# Substitutions in a minibinder against a thermostable hemolysin

The target, a thermostable hemolysin from Halomonadaceae, or possibly one domain of it: MHEPRSPRFTTVARPPHVWREADIAERTTLEAFIADGYAREHGATLTHFQPRLFGLWRDEELLAALGLCNAGHASLFLERYLEAPIERRLAEVAGVPCIARHQVIEVGNLVTLRPGLLRPLIVMLIGTLIDEGMQWLTFTATTQVRNAFHRLGLEAWPLAEADPARLGQQRHAWGRYYTHAPQVMGGDLRRAWQLLGSGAPSQAIVTLPPARRTGMRSGGASASIAQARG

The starting minibinder, 82 residues long: MDSEEFSIILDFAEKLDEIDPGDDEARRRLAEEFKRGARALAARRGRPLEFTEEQERILRDVPDGDDAFVELFKAFRRQDQQ

Predicted complex (target, then binder):
């Protein structure tokens, strides 16, 4: 087959976006991008990053990033806010008998350059997590991120308050992050994927699940999700 | 869904975000442009893109604050699952 370089001016105006996990060579670039985003949004001097980082690229420009941690491979950052392991707390709130840790993934370190990227990034993330065989998503989120889930018609349940006291001295690295009363959230990825694949249009109306079976008190934050306004 | 489809969705979402909130005409023009682009991509691949009546309404009216780009995502995803 011959096509030394197709003139793309007839069918495609620009190269498509690329969504990929960072390798060792790219990781420092993503960490700097995430740290810059948290500094701008919260005044944070973030030094902790999730073990797996993903970037959204176009034309060698990084437009968004986030990080992932599978609970089966490590303790989650946000577990420091919980009185019980994530799989136990999540099973209680979801109303299921048990949850396997390897089916639970934490998202954190989310930064977008522009506000319009947040919601499509969440859609892309959910697709990625489903492809990896994950069942349950957990994250620490401010009201803005929670509202983005609600606008997409996706369910997310509060699991705990993200109490900065649980970080001790490290809380100071997060700047103004905790002034927005972040919450640890959880959600069912299969349900989310069904809702995103249904023929029904997205709704602006948001419903959170009712309170769970046991009195719930806890805090927990990960490297958090931040974005510009949409 | 592949990277070209996702790029259409991302571009649509970003450009919608740039339109002044009261500019209904700009939103409708943008949605029409992206609907045409999505259909053209699908046609080149031999798989016509179909929308439900409600999706057509949302992509036509493009209410301020609505996630119209999600309707393109759902349409592409439904096509990929057939």

The site centers on a nonpolar target surface formed by Pro120, Val123, Met124, Trp193 and Leu196, bordered by His17 and several arginines. The binder meets it with helices 1 and 4. All binding outcomes here, like the structures, come from a model rather than from measurement. Each trial alters the template, meaning the best design so far, and is compared with it.

1. Aspartate 66 to glutamine, in helix 4, leaves predicted binding about level. The aspartate only grazes target Arg151 and the glutamine finds no lasting partner, so little seems to be at stake. The template stays.

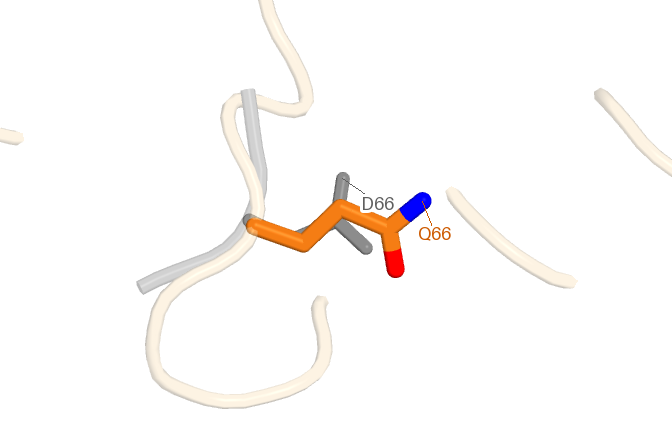
Aspartate 66 (gray) to glutamine (orange), overlaid on the new pose; target residues, blue in other close-ups, are too distant to appear. Dashes in these pictures mark polar contacts in a single prediction; the text goes by what most predictions agree on, which may be fewer bonds.

2. Aspartate 67 to tryptophan gives a poorer predicted binder and is dropped. This helix 4 aspartate lies at the fringe of target Arg119 and Arg151, while the tryptophan rests against Arg151 and Leu152. The added packing may not repay the loss of a negative charge near two arginines.

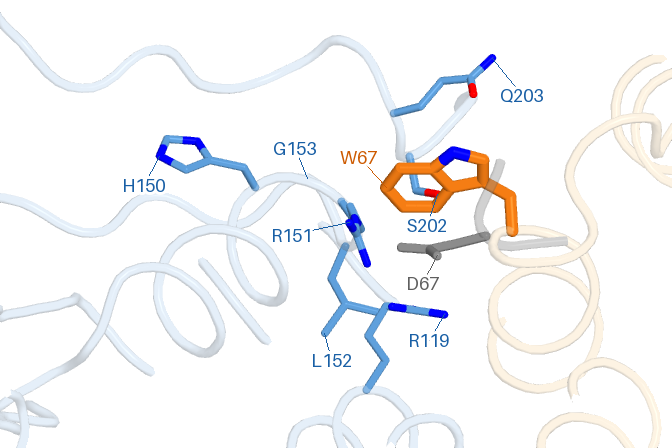
Aspartate 67 to tryptophan, with target Arg119, Arg151 and Leu152.

3. Arginine 77 to glutamine is expected to reduce affinity sharply, so arginine stays. Both side chains reach from helix 4 to target Trp193 and Gly197, but only arginine hydrogen-bonds to the Trp193 backbone. Glutamine is probably too short to make that bond.

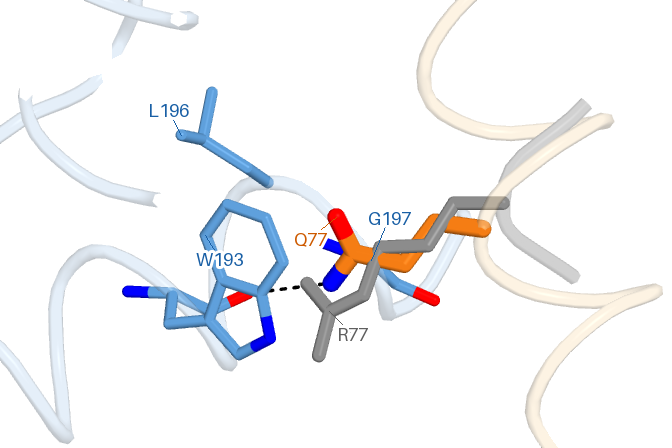
Arginine 77 to glutamine, with target Trp193, Leu196 and Gly197.

4. With phenylalanine 73 to isoleucine, the modelled interaction gets weaker. The ring on helix 4 spans target Val123, Trp193 and Leu196, whereas isoleucine reaches only Val123 and the binder shifts. This patch appears to need a broader side chain, and phenylalanine remains.

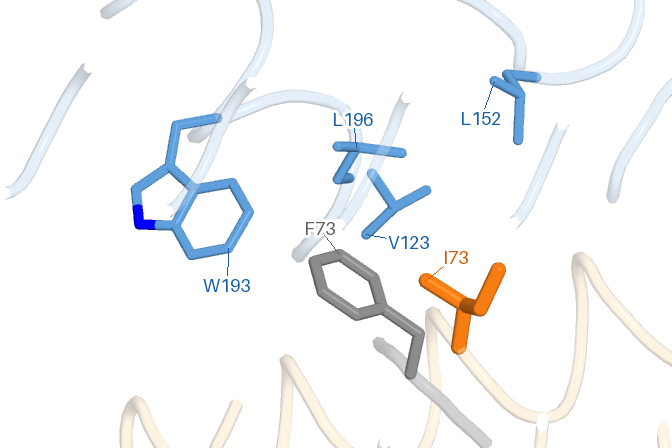
Phenylalanine 73 to isoleucine, with target Val123, Trp193 and Leu196.

5. Serine 7 to alanine, leucine 10 to lysine, aspartate 17 to serine and arginine 77 to glycine together make a far poorer predicted binder, and none is kept. The variant cannot be placed reliably, so its contacts are unknown. Plausible costs include removing side chains that bond to target His17 and Trp193, and putting a charge where leucine met target Leu56, Pro120 and Met124.

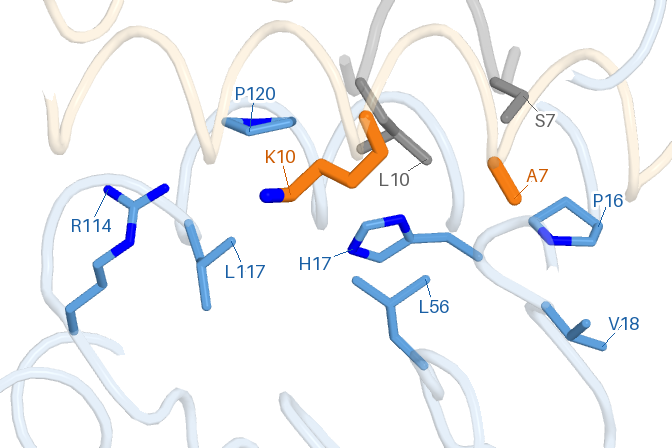
Leucine 10 to lysine and serine 7 to alanine, with target His17, Leu56 and Pro120.

6. Lysine 74 to glutamine, in helix 4, weakens the modelled interaction and is set aside. Packing against target Leu196 gives way to a hydrogen bond with its backbone, and the binder moves. Lysine's long hydrocarbon stem may suit that leucine better.

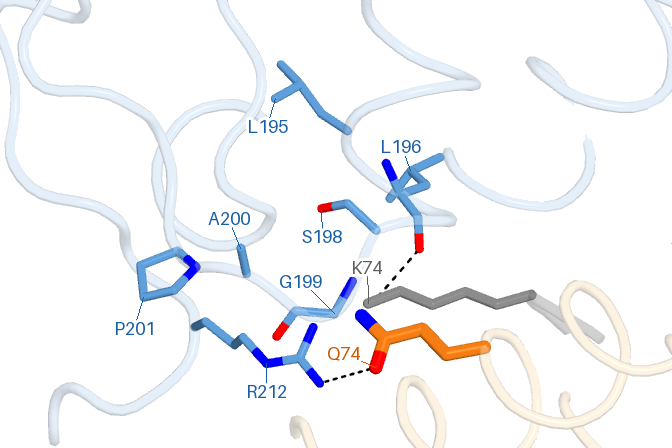
Lysine 74 to glutamine, with target Leu195, Leu196 and Ser198.

7. Serine 3 to proline, serine 7 to alanine, alanine 13 to serine and phenylalanine 69 to valine are expected to reduce affinity greatly. In a shifted pose, binder Ser13 bonds to the backbone of target Gly116, but position 7 loses its bonds to target His17, and position 69 leaves target Arg119 and Pro120. Either loss could matter, though the effects cannot be separated. The template is unchanged.

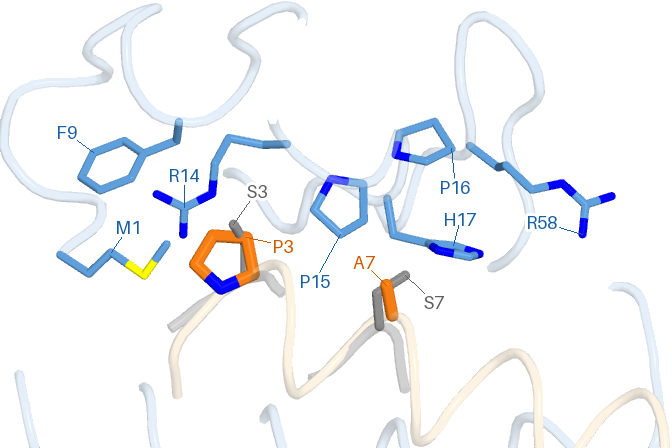
Serine 7 to alanine and serine 3 to proline, with target Pro15, Pro16 and His17.

8. Glutamate 5 to arginine yields a better predicted binder, which becomes the template. Neither residue holds a steady contact with the target, but nearby on helix 1, binder Ser3 now engages target Pro16 and the His17 backbone. The benefit may therefore be indirect.

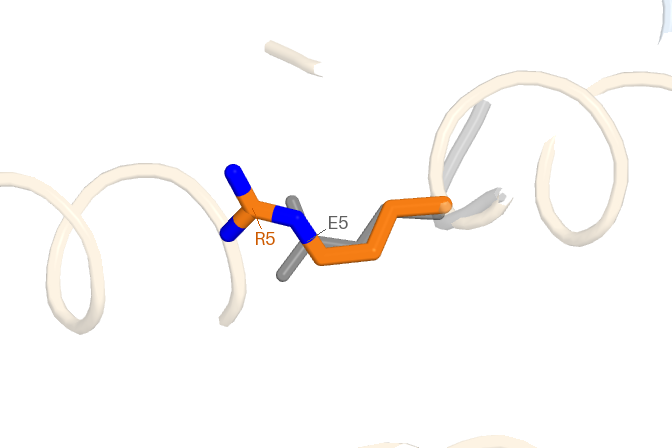
Glutamate 5 to arginine, with no target residue near enough to draw.

9. Valine 70 to glutamine makes the modelled interaction much weaker and is discarded. Valine, on helix 4, sits lightly by target Leu152 and Leu196. Glutamine bonds to the backbone of that Leu152, but the pose changes and binder Ser3 loses its new contacts. A longer, polar side chain may fit poorly beside these leucines.

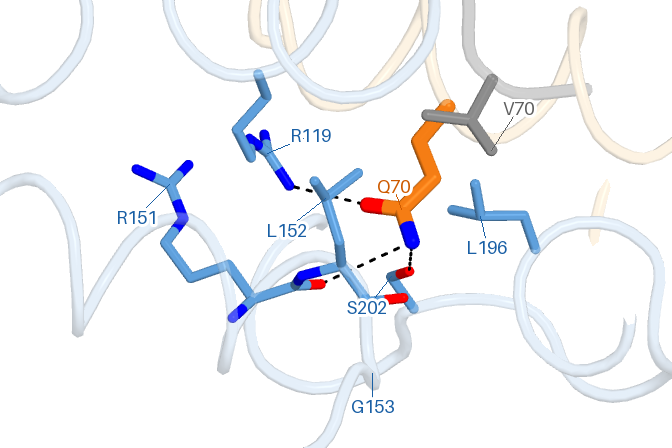
Valine 70 to glutamine, with target Arg119, Leu152 and Leu196.

10. Isoleucine 58 to threonine is expected to enhance affinity and is carried forward. This helix 3 position has no stable target contact before or after. The binder resettles, however, bringing its Met1 onto target Val123, Met124 and Gly127, which may account for the gain.

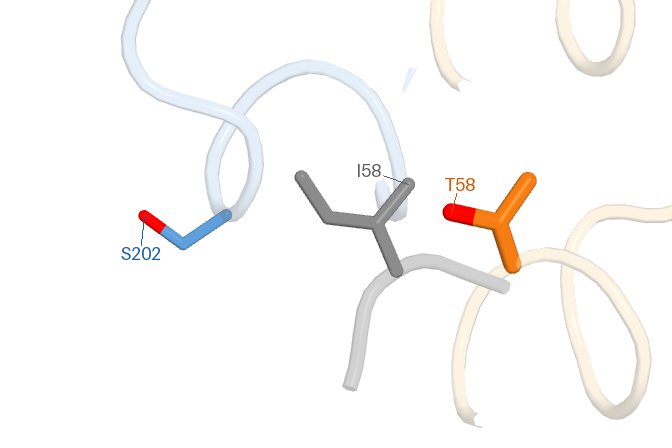
Isoleucine 58 to threonine, with target Ser202.

11. Phenylalanine 6 to isoleucine, isoleucine 8 to leucine, lysine 15 to histidine and aspartate 67 to serine give a much poorer predicted binder. Position 6 keeps target Met124 but loses Pro120, and position 67 gives up a salt bridge to target Arg119. Binder Met1 also loses its packing as the pose shifts. Any of these could contribute, and the template stands.

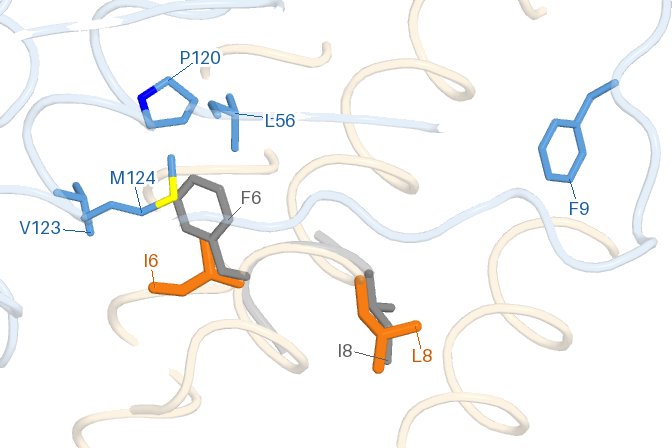
Phenylalanine 6 to isoleucine and isoleucine 8 to leucine, with target Phe9, Pro120 and Met124.

12. With glutamate 18 to tryptophan, arginine 57 to leucine, valine 62 to methionine and arginine 78 to threonine, the modelled interaction gets far weaker. Position 18 loses a salt bridge to target Arg14, and position 78 a hydrogen bond to the backbone of target Gly199. Those losses are plausible causes, although the other two substitutions could act indirectly. All four are dropped.

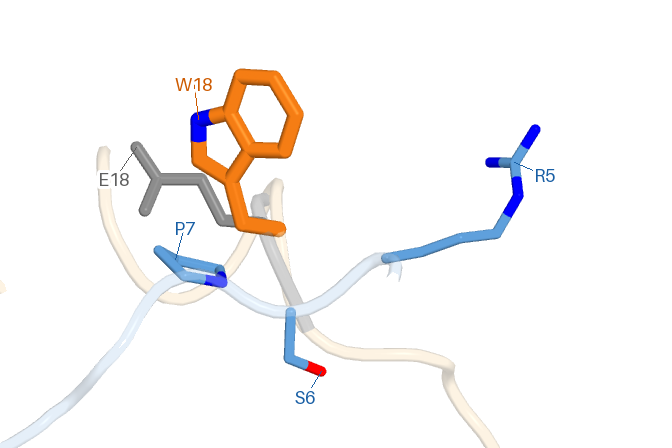
Glutamate 18 to tryptophan, overlaid on the new pose, with target Arg5, Ser6 and Pro7.

13. Serine 3 to phenylalanine, aspartate 11 to leucine, glutamate 14 to methionine and aspartate 66 to glutamate produce a better predicted binder, the new template. The pose shifts, and two marginal helix 1 positions become well packed: Phe3 against a target patch including Val18, Trp19, Leu56 and Met124, and Leu11 against target Pro7, Arg8, Phe9 and Pro16. Position 14 trades salt bridges with target Arg58 and Arg114 for packing against Arg58, Leu63 and Leu117. Binder Glu66 keeps the template's salt bridge to target Arg119 and adds a bond to its backbone. Wider nonpolar coverage probably helps, but no single substitution can be credited.

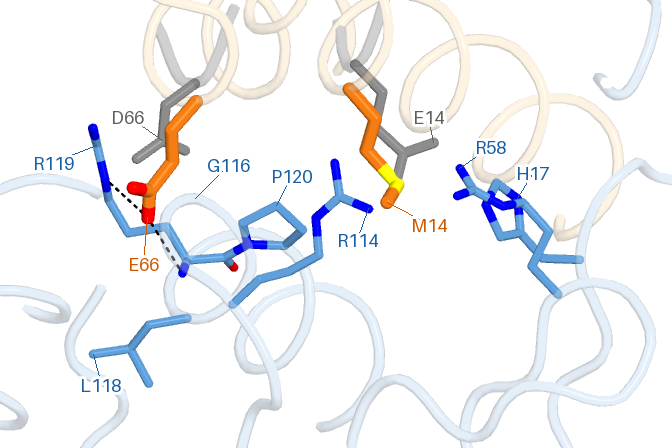
Glutamate 14 to methionine and aspartate 66 to glutamate, with target Arg58, Arg114 and Arg119.

14. Methionine 1 to phenylalanine makes little difference to expected affinity, so methionine stays. Both lie against target Met124, Gly127 and Trp193 and bond through their backbone to Asp131, though the ring misses Val123. Either large nonpolar residue seems to serve at the binder's tip.

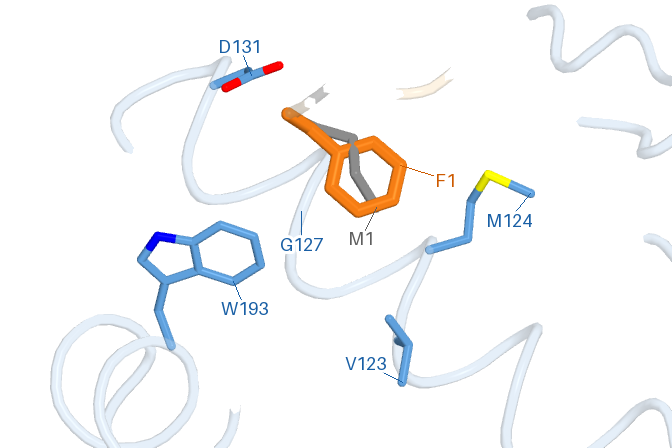
Methionine 1 to phenylalanine, with target Met124, Gly127, Asp131 and Trp193.

15. Leucine 30 to phenylalanine, in helix 2, is expected to reduce affinity steeply and is not kept. Leucine nestles against target Phe9, which the new ring only brushes, and binder Phe12 loses hold of it too. The extra bulk may disturb the cluster around that target residue.

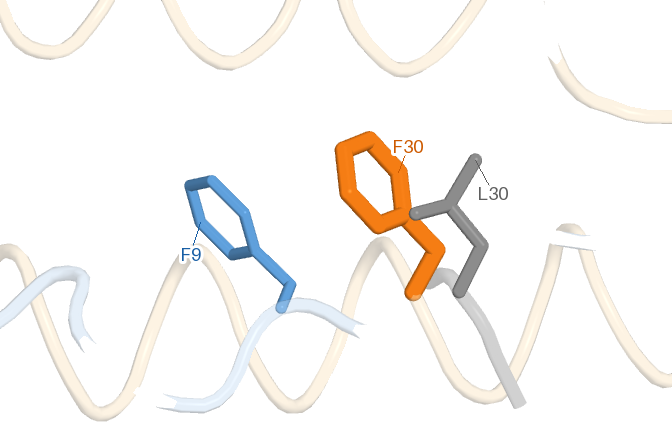
Leucine 30 to phenylalanine, with target Phe9.

16. Aspartate 64 to glutamine gives a far poorer predicted binder, leaving the template as it is. This loop aspartate only skims target Arg119, and glutamine has no regular partner. Lost charge attraction may contribute, but the contacts do not explain so large an effect.

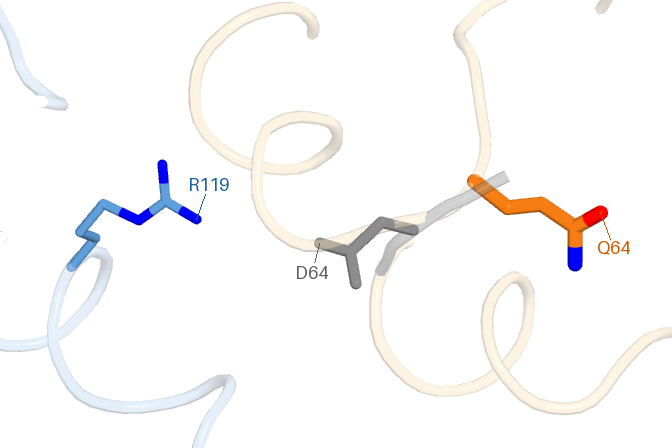
Aspartate 64 to glutamine, with target Arg119.

17. After glutamate 4 to aspartate, in helix 1, the modelled interaction is about as strong as before. Glutamate hovers by target Val12 and Pro15, and aspartate settles against that proline with the same charge. The position seems to tolerate either, and glutamate is retained.

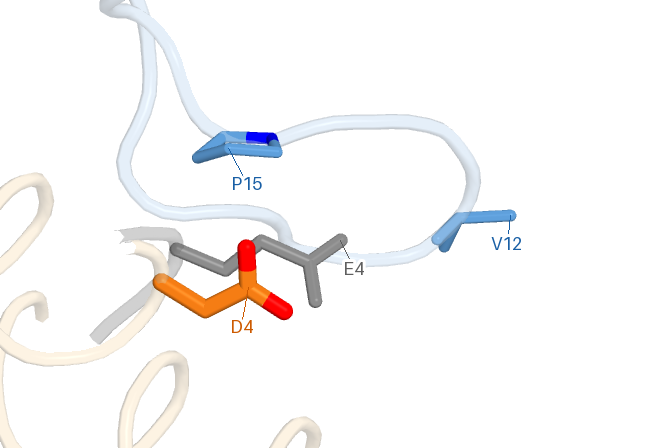
Glutamate 4 to aspartate, with target Val12 and Pro15.

18. Phenylalanine 6 to valine, serine 7 to threonine, glutamate 66 to tyrosine and phenylalanine 73 to tryptophan greatly weaken the modelled interaction and are not adopted. No trustworthy pose emerges, so the cause is unresolved. The original residues engage target His17, Arg119 and the nonpolar center, and disturbing all three areas may be too much.

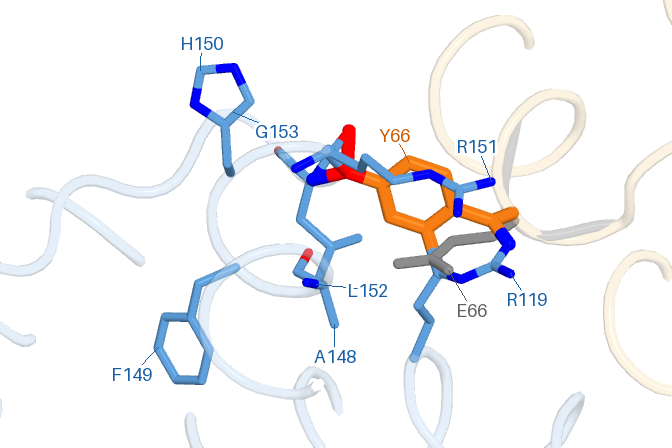
Glutamate 66 to tyrosine, overlaid on the new pose, with target Arg119, Arg151 and Leu152.

The best design is the template from trial 13, a far better predicted binder than the start. It carries that trial's four substitutions, plus glutamate 5 to arginine and isoleucine 58 to threonine.

Its sequence: MDFERFSIILLFAMKLDEIDPGDDEARRRLAEEFKRGARALAARRGRPLEFTEEQERTLRDVPDGEDAFVELFKAFRRQDQQ

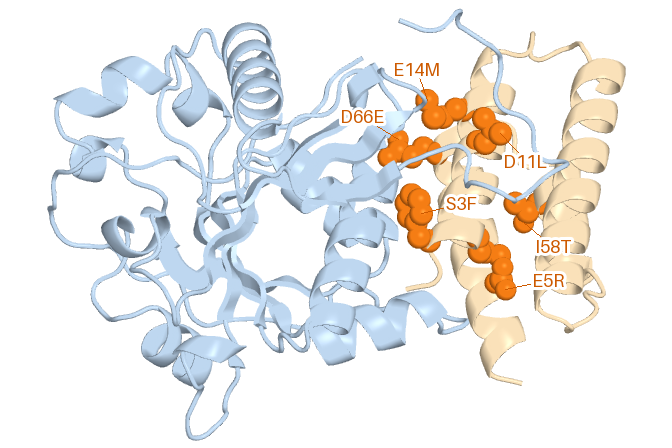
The final complex, with the target pale blue, the binder pale orange and side chains that differ from the start as orange spheres.

Against this target, the predictions favor broad nonpolar coverage. Binder Met1, Phe6, Phe69 and Phe73 cover the surface around target Val123, while binder Phe3, Leu10, Leu11 and Met14 extend the packing along helix 1. Binder Leu30 fits against target Phe9. The favored polar residues are a small hydroxyl at position 7 for target His17, a long arginine at 77 for the backbone of target Trp193, and acids at 64, 66 and 67 near target Arg119. Binder Arg5 and Thr58 appear to help indirectly. Positions changed only in groups, including 3, 6, 7, 10, 11, 14 and 69, are less certain.

The predictions argue against replacing the acids at binder positions 64 and 67, shrinking the ring at 73, adding a ring at 30, or putting glutamine at 70, 74 or 77, even where it gains a hydrogen bond.